# Mutating an antibody Fv against a Kribbella cupin domain-containing protein

Our target is a cupin domain-containing protein from Kribbella: MTNEPIDLRAVLATFDDLWNPRIAARINDYDIRVTHVKGSYIWHVHDSTDELFLTLDGDFNIAVRDPDERVISLPAGSLFVVPKGIYHRPFSDGGAQILVMDPANTPTTGDTHDPLPDHIQTHTGIEL

Our starting Fv, with each chain numbered sequentially, is: VH: QVQLLQSGAELVRPGASVTLSCKASGYDLPAFWMHWVKQTPVRGLDWIGAFIAYNDKTASNQKVKGRAILTADKSSSTAYMELRSLTSEDSAVYYCTRLSIFEGENVWGTGTTVTVSS VL: DVLMTQTPLSLPVSLGGQASISCRSSQSLVDSNGNTYLEWYLQKPGQSPKLLIYKVSNRDSGVPDRFSGSGSGTDFTLKISRVETEDLGVYYCFQRSGPVKTFGGGTKLEIK

Folding the sequences together gives this model.
């Protein structure tokens, strides 16, 4: 067996940019992605895939539209699965470290999204 | 910049229908609930309902059920409210608005005055 | 539907004075996630409503700090210190915690 335990805090310590997830591991056809976040992301939606969020540390929230705009608070150690077809906007006023689980090649900005601000770019996770 | 541009004033007869338009610019209209609000001097502001074009869902006040039809055209980024079977009680200013829980992202249209003549 | 009872209906104040507007809901506005979606709007003459306060106590962008919101559950208050002529108009509380959104009846702020 060639796999080793992955220290997610150690992975997160290798970079400090925001909203740019690294692929820490793969399981079946899914990526396990980790990232630093602060401020607000964009409203976006995945038409055909669920998206898992888990807070590793810090103050993390997800705004959703279903049917009204609501905030889902995710304290450290909590997870939430945003169902497919639900618009959502992750945000953290104080900053957080999170884990996101998506199918491989899922765009970070979803299938439909708001116009991208300069600091947010579309990709499918960054290889380590 | 985000803007909501509403159609011009309407003078209509009782029993007729009217369609009000609200053109959204600067954002992706289908992604957001578009709300409609009625204003009269007596009652002030009254929420009518909302529509989201992404999945064609409607929420509305029961008082207007069946009389207010909310739609949108994704290609023109325009929301619509059709008011049917008008009476003098429908004379009002009607606003479209994008409501938001994020600072600085709440947007209101300029309002459309509807006058139902006696 | 959630009834929003707003008092007073008319509020005369002196320039530089303080104003306090009350809003009471017929049921708790705390949702299942612990959030309270209570907002305050100002509508100046001839203008569209403008958001002042969201989620009970948060000022919207550009709103002066002389505006403050407070309250919980069913009882909410908007306070205005050092009232200025630009503050004149009708104030509305608004709840979007429930599926049917409702406004208070409005409070007209005017100089006495």

Every structure and effect on binding here comes from a prediction, not a laboratory measurement.

## Heavy E105Y + light Y37I

We compare each mutant with the template, the best design so far. Here, heavy E105 forms a salt bridge with target R89, while light Y37 rests against target R70 and hydrogen-bonds to the backbone of target V71.

The prediction flags affinity as sharply down. There is no reliable pose, and either side chain, or both, could be responsible.

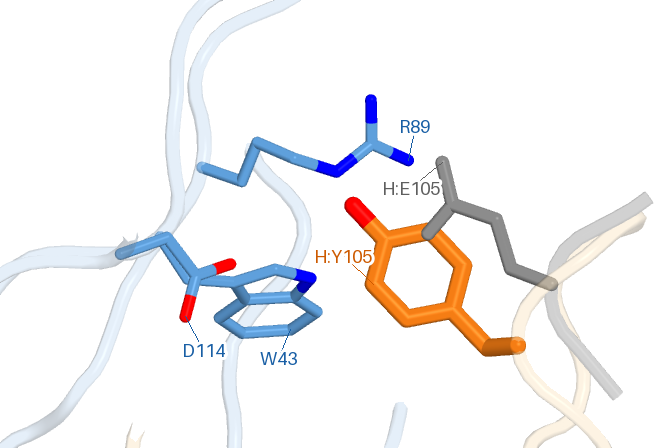
Heavy E105Y near target W43, R89 and D114, with the old side chain gray, the new one orange and target residues blue. Only one of the repeated predictions is pictured each time, with dashes for its possible hydrogen bonds; the description keeps to bonds found in a majority of the models.

## Heavy S100M + light Y37R

Heavy S100 only grazes target E69; light Y37 contacts target R70 and V71.

Here's the takeaway: predicted binding deteriorates. The pose is uncertain, though an arginine beside target R70 could be repelled.

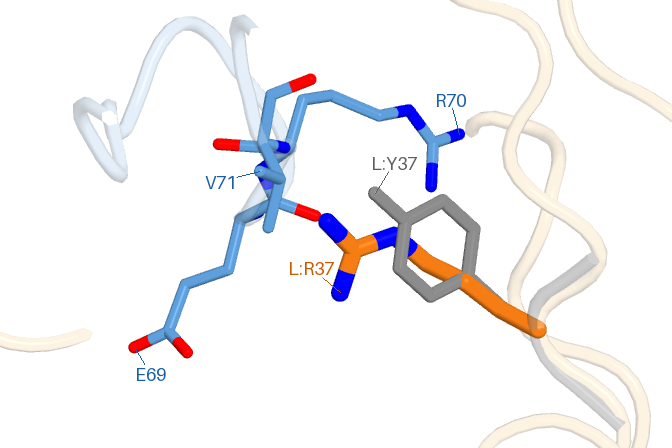
Light Y37R laid onto the template's pose, with target E69, R70 and V71.

## Heavy Y54D + heavy F102L

Heavy Y54, in CDR-H2, lies against target V45, G85 and Y87 and hydrogen-bonds to target D47. Heavy F102, in CDR-H3, nestles among target S40, W43, A63, R89 and F91.

Relative to the template, modelled affinity decreases greatly. Without a dependable pose, we can only suspect lost aromatic packing, or repulsion between the new aspartate and target D47.

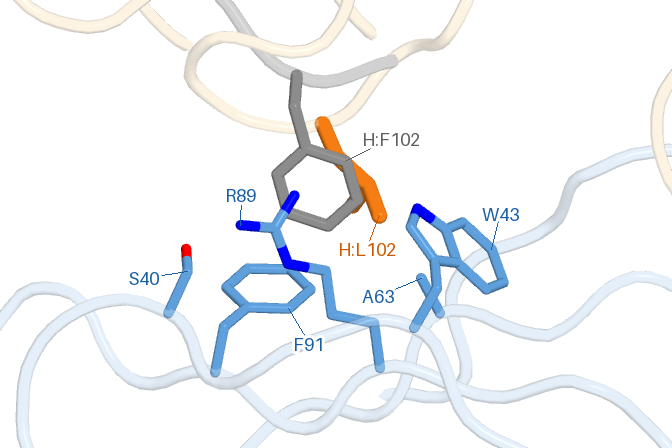
Heavy F102L among target S40, W43, A63, R89 and F91.

## Heavy Y54L + heavy F102L

The same rings, beside target Y87 and W43 respectively, now both become leucine.

Predicted affinity is flagged as far lower, and the pose is unresolved. Neither mutation adds charge, so hydrophobicity alone seems insufficient at one or both positions.

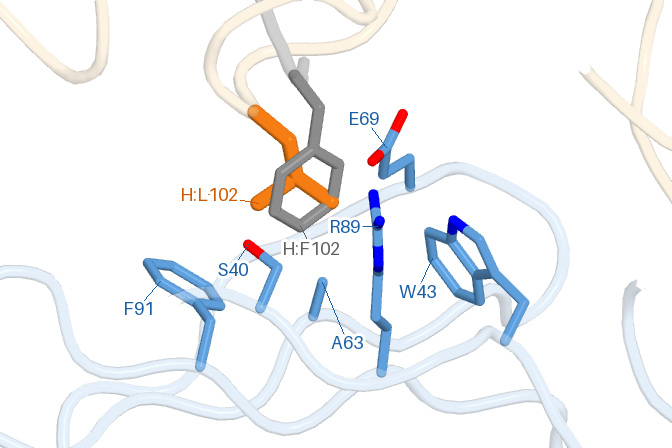
Heavy F102L with target W43, E69, R89 and F91.

## Heavy E105F + light Y37W

Phenylalanine replaces the glutamate paired with target R89, and tryptophan replaces the tyrosine on target R70 and V71.

The takeaway is that computed binding deteriorates badly. The new contacts are unclear, but phenylalanine cannot form a salt bridge, and tryptophan lacks tyrosine's hydroxyl.

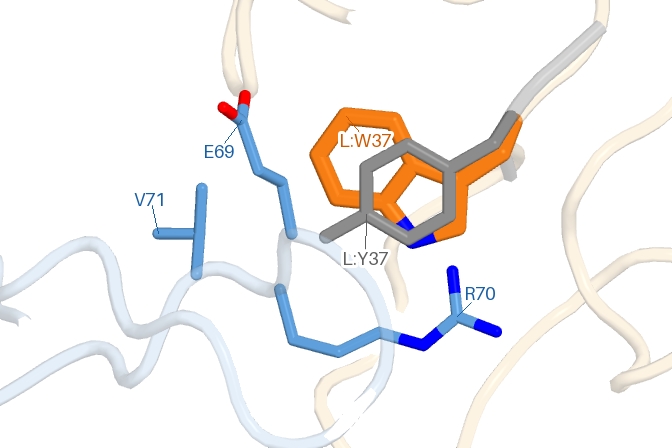
Light Y37W overlaid on the template's pose, beside target E69, R70 and V71.

## Heavy I101R + heavy F102K

Heavy I101 hydrogen-bonds through its backbone to target E69, and heavy F102 occupies the patch around target W43. Both become positively charged.

Against the template, expected affinity decreases steeply. No convincing pose emerges; perhaps these charges are poorly tolerated near target R70 and R89.

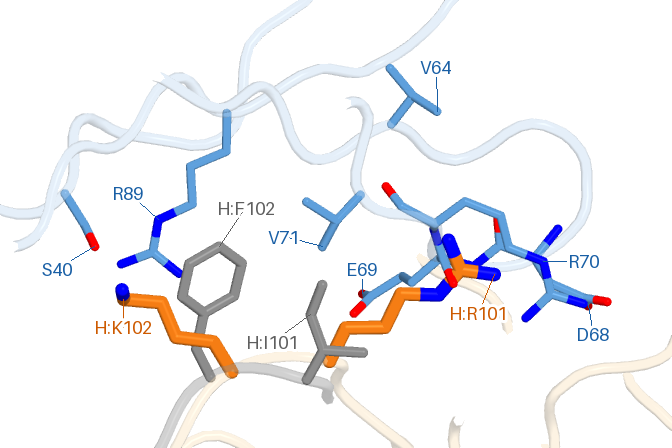
Heavy I101R + heavy F102K placed on the template's pose, near target D68, E69, R70 and R89.

## Light N35R + light S97G

Light N35, in CDR-L1, hydrogen-bonds to the backbone of target V71. Light S97, in CDR-L3, has no consistent target contact.

The predicted affinity flag points a long way down. We cannot place this mutant reliably. Arginine may be too long for that bond, and glycine may loosen its loop.

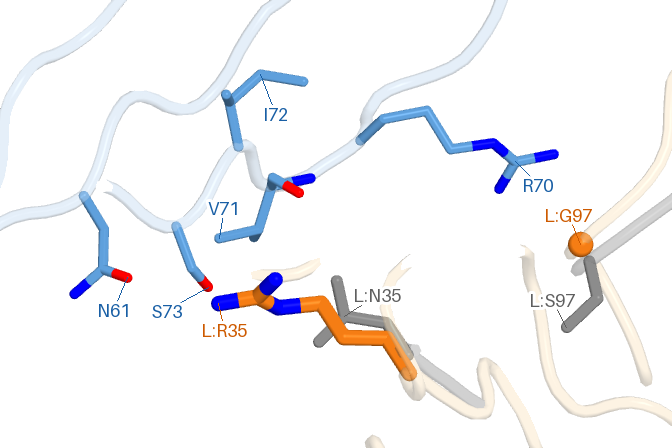
Light N35R + light S97G laid onto the template's pose, near target R70, V71, I72 and S73.

## Heavy W33I + heavy F102Q

Heavy W33, in CDR-H1, leans on target P67 and hydrogen-bonds to its backbone. Heavy F102 touches target W43, F91 and their neighbors.

Our takeaway: modelled binding deteriorates severely. The pose is doubtful, but isoleucine has no side-chain hydrogen-bond donor, and neither replacement offers a ring for packing.

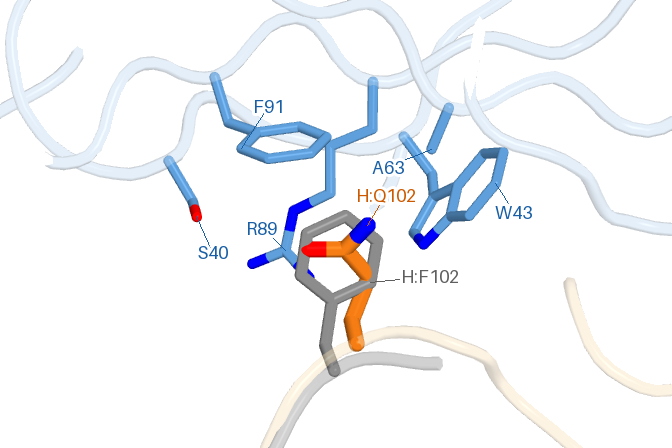
Heavy F102Q among target S40, W43, A63, R89 and F91.

## Heavy D28Y + heavy F32G

In CDR-H1, heavy D28 brushes target Y87, T112, H113 and D114, while heavy F32 sits against target W43, R65 and D114.

With the template as reference, predicted affinity decreases. Lacking a trustworthy pose, we might guess that a ring added elsewhere cannot replace the one removed.

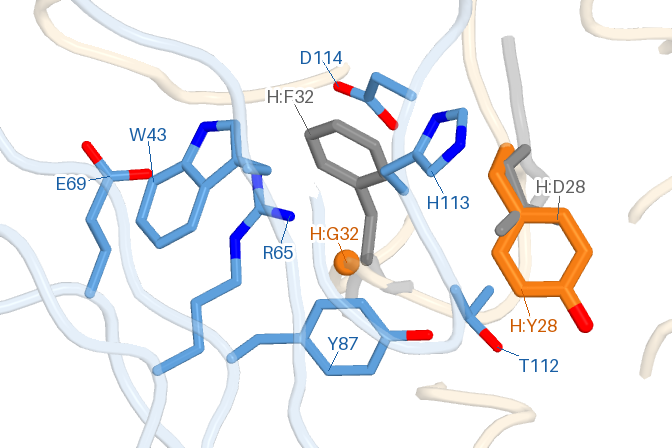
Heavy D28Y + heavy F32G near target W43, R65, Y87 and D114.

## Light D31S + light R96H

These are marginal contacts: light D31 skims target R70, and light R96 skims target E69.

Computed affinity is flagged as down, with no settled pose. Such faint contacts explain little, although both mutations may remove longer-range attraction between opposite charges.

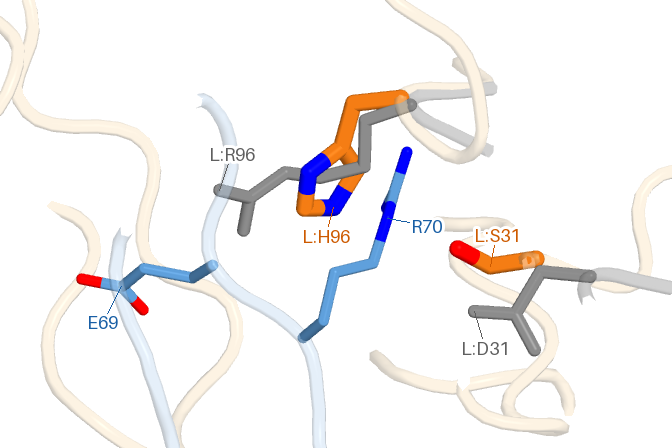
Light D31S + light R96H overlaid on the template's pose, with target E69 and R70.

## Heavy F32R + heavy E105A

Heavy F32 contacts target W43, R65 and D114, and heavy E105 pairs with target R89.

The takeaway here is much weaker predicted binding. The geometry is uncertain, but alanine gives up the salt bridge, and arginine could be repelled by target R65.

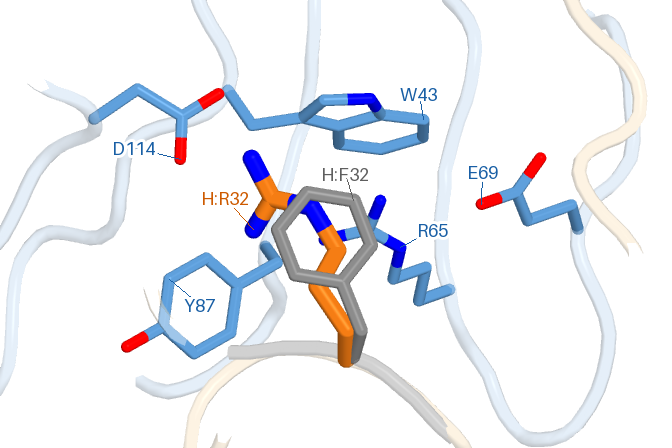
Heavy F32R placed on the template's pose, near target W43, R65 and D114.

## Light Y37W + light R96S

Light Y37 engages target R70 and V71, while light R96 just reaches target E69.

Compared with the template, modelled affinity decreases sharply, again without a reliable pose. Every mutant replacing light Y37 has fared worse, which suggests tyrosine matters, though none isolates it.

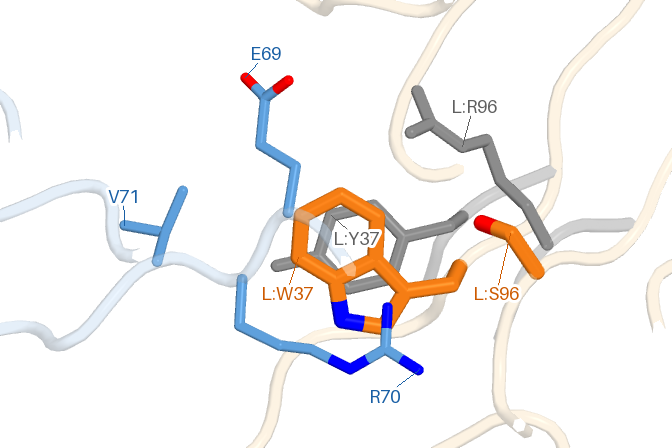
Light Y37W + light R96S beside target E69, R70 and V71.

## Heavy I101T + light R96L

Both positions face target E69, heavy I101 with a backbone hydrogen bond and light R96 with a glancing touch.

The predicted affinity flag is flat, so the starting Fv remains our template. Heavy T101 keeps the backbone bond and adds packing and a side-chain hydrogen bond to target E69. The backbone of light L96 bonds to target R70. These gains may offset the lost positive charge.

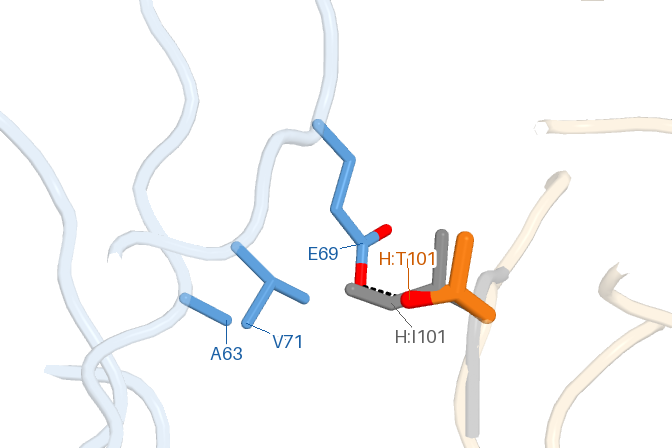
Heavy I101T with target A63, E69 and V71.

## Heavy F102V + light N33V

Heavy F102 fills the patch around target W43, whereas light N33 makes only faint contact with target V71 and I72.

Here's our takeaway: expected binding deteriorates. No clear pose tells us why, but valine may be too small to substitute for the ring.

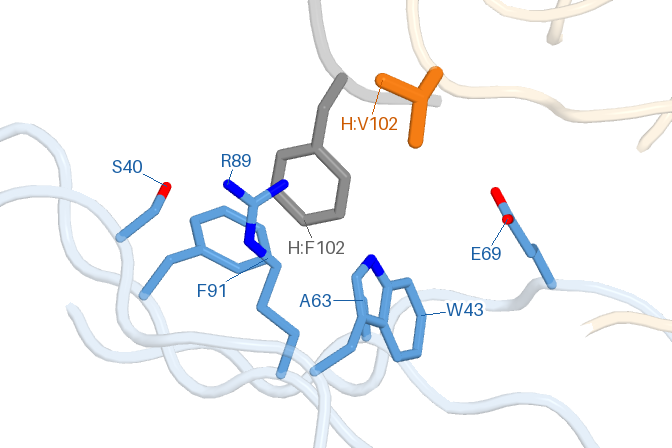
Heavy F102V among target S40, W43, A63, R89 and F91.

## Heavy F32N + light S97Y

We remove the ring touching target W43, R65 and D114, and add one at light S97, which has no stable target partner.

Predicted affinity, set against the template, decreases greatly. With the pose undetermined, lost packing and crowding by the new tyrosine are both plausible.

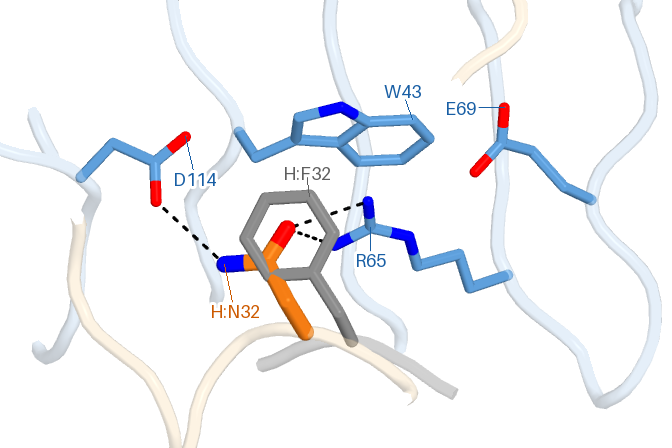
Heavy F32N near target W43, R65, E69 and D114.

## Heavy A31E + heavy Y54H

Heavy A31 touches target Y87 and bonds through its backbone to target R65. Heavy Y54 contacts target V45, G85 and Y87 and hydrogen-bonds to target D47.

The prediction flags affinity as up, and this mutant becomes the template.

Heavy E31 keeps alanine's contacts and adds a salt bridge to target R65, although it also approaches the negative target D114. Heavy H54 retains the contacts with target V45, D47 and Y87, trades target G85 for T112, and adds a hydrogen bond to target Y87.

Notice that the pose shifts. Heavy W33 now rests on target R65 and bonds to that residue's backbone instead of target P67's. Heavy I52 meets target Y87, while heavy F32 leaves target W43 and D114. The charge pair and the compact polar ring may both help, but we cannot separate their contributions.

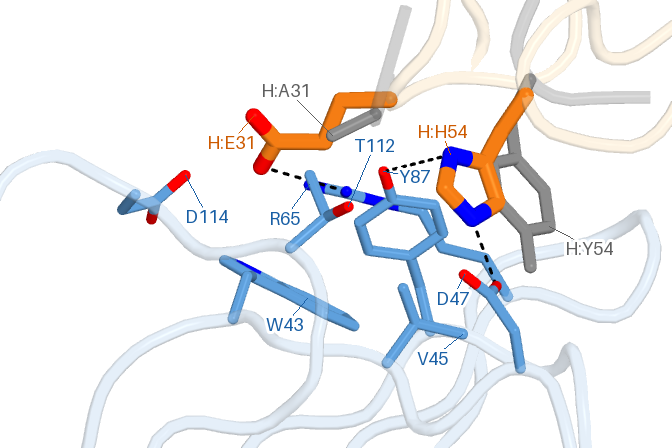
Heavy A31E + heavy Y54H with target V45, D47, R65, Y87, T112 and D114.

## Heavy I101V + light N33S

In this template, heavy I101 lies against target E69 and R70, with a backbone hydrogen bond to the former. Light N33 touches target I72.

The takeaway: predicted binding improves, and we carry both mutations forward.

Heavy V101 keeps only its packing against target E69. Light S33 still touches target I72, and now also contacts target S73 and hydrogen-bonds to its backbone. Nearby, heavy S100 meets target D68 and exchanges its earlier hydrogen bond to target E69 for one between backbones. Light K101 comes near target R70, a possible repulsion. The smaller side chains may let the loops settle along this strand, though either mutation could account for the gain.

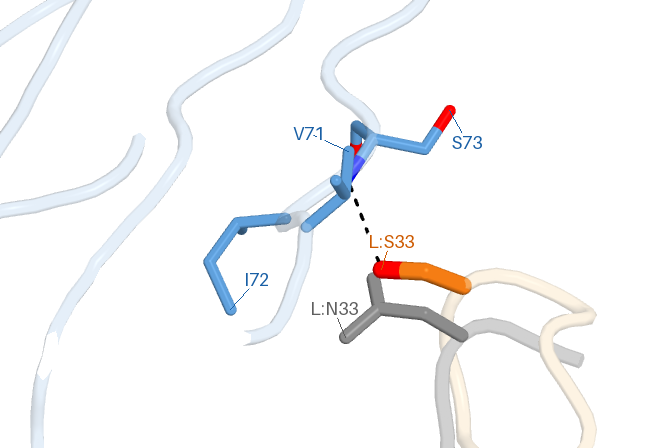
Light N33S beside target V71, I72 and S73.

## Heavy A31E + heavy Y54H + heavy I101V + light N33S

Together, these mutations give our best design, predicted to bind far better than the start, with moderate confidence in its interface: VH: QVQLLQSGAELVRPGASVTLSCKASGYDLPEFWMHWVKQTPVRGLDWIGAFIAHNDKTASNQKVKGRAILTADKSSSTAYMELRSLTSEDSAVYYCTRLSVFEGENVWGTGTTVTVSS VL: DVLMTQTPLSLPVSLGGQASISCRSSQSLVDSSGNTYLEWYLQKPGQSPKLLIYKVSNRDSGVPDRFSGSGSGTDFTLKISRVETEDLGVYYCFQRSGPVKTFGGGTKLEIK

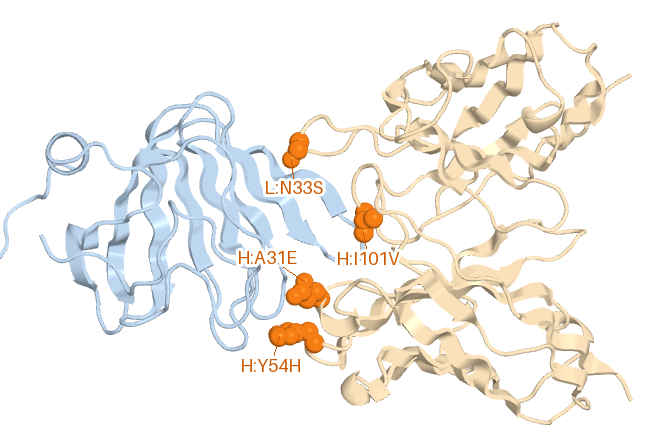
The whole final complex, with the target pale blue, the binder pale orange and side chains that differ from the start as orange spheres.

So what does this target want? The predictions favor hydrogen bonds to its backbone between R65 and S73. Heavy W33 and S100 and light S33, N35 and Y37 supply them, with the two rings also covering target R65, P67 and R70. Small residues, valine at heavy 101 and serine at light 33, are favored as a pair. Light R96 and K101 offer positive charge to target D68.

Around target R65, Y87 and D47, the predictions favor glutamate at heavy 31 together with a hydrogen-bonding ring, histidine, at heavy 54.

They also favor keeping the original aromatics at heavy 32, 33 and 102 and light 37, and avoiding new positive charges at heavy 32, 101 and 102 or light 35 and 37. That evidence comes from paired mutations of the starting Fv. In the final model, heavy F102 contacts target E69 rather than the W43 patch, and heavy E105 sits near that same negative residue without its salt bridge, so the earlier preferences at these positions may not carry over.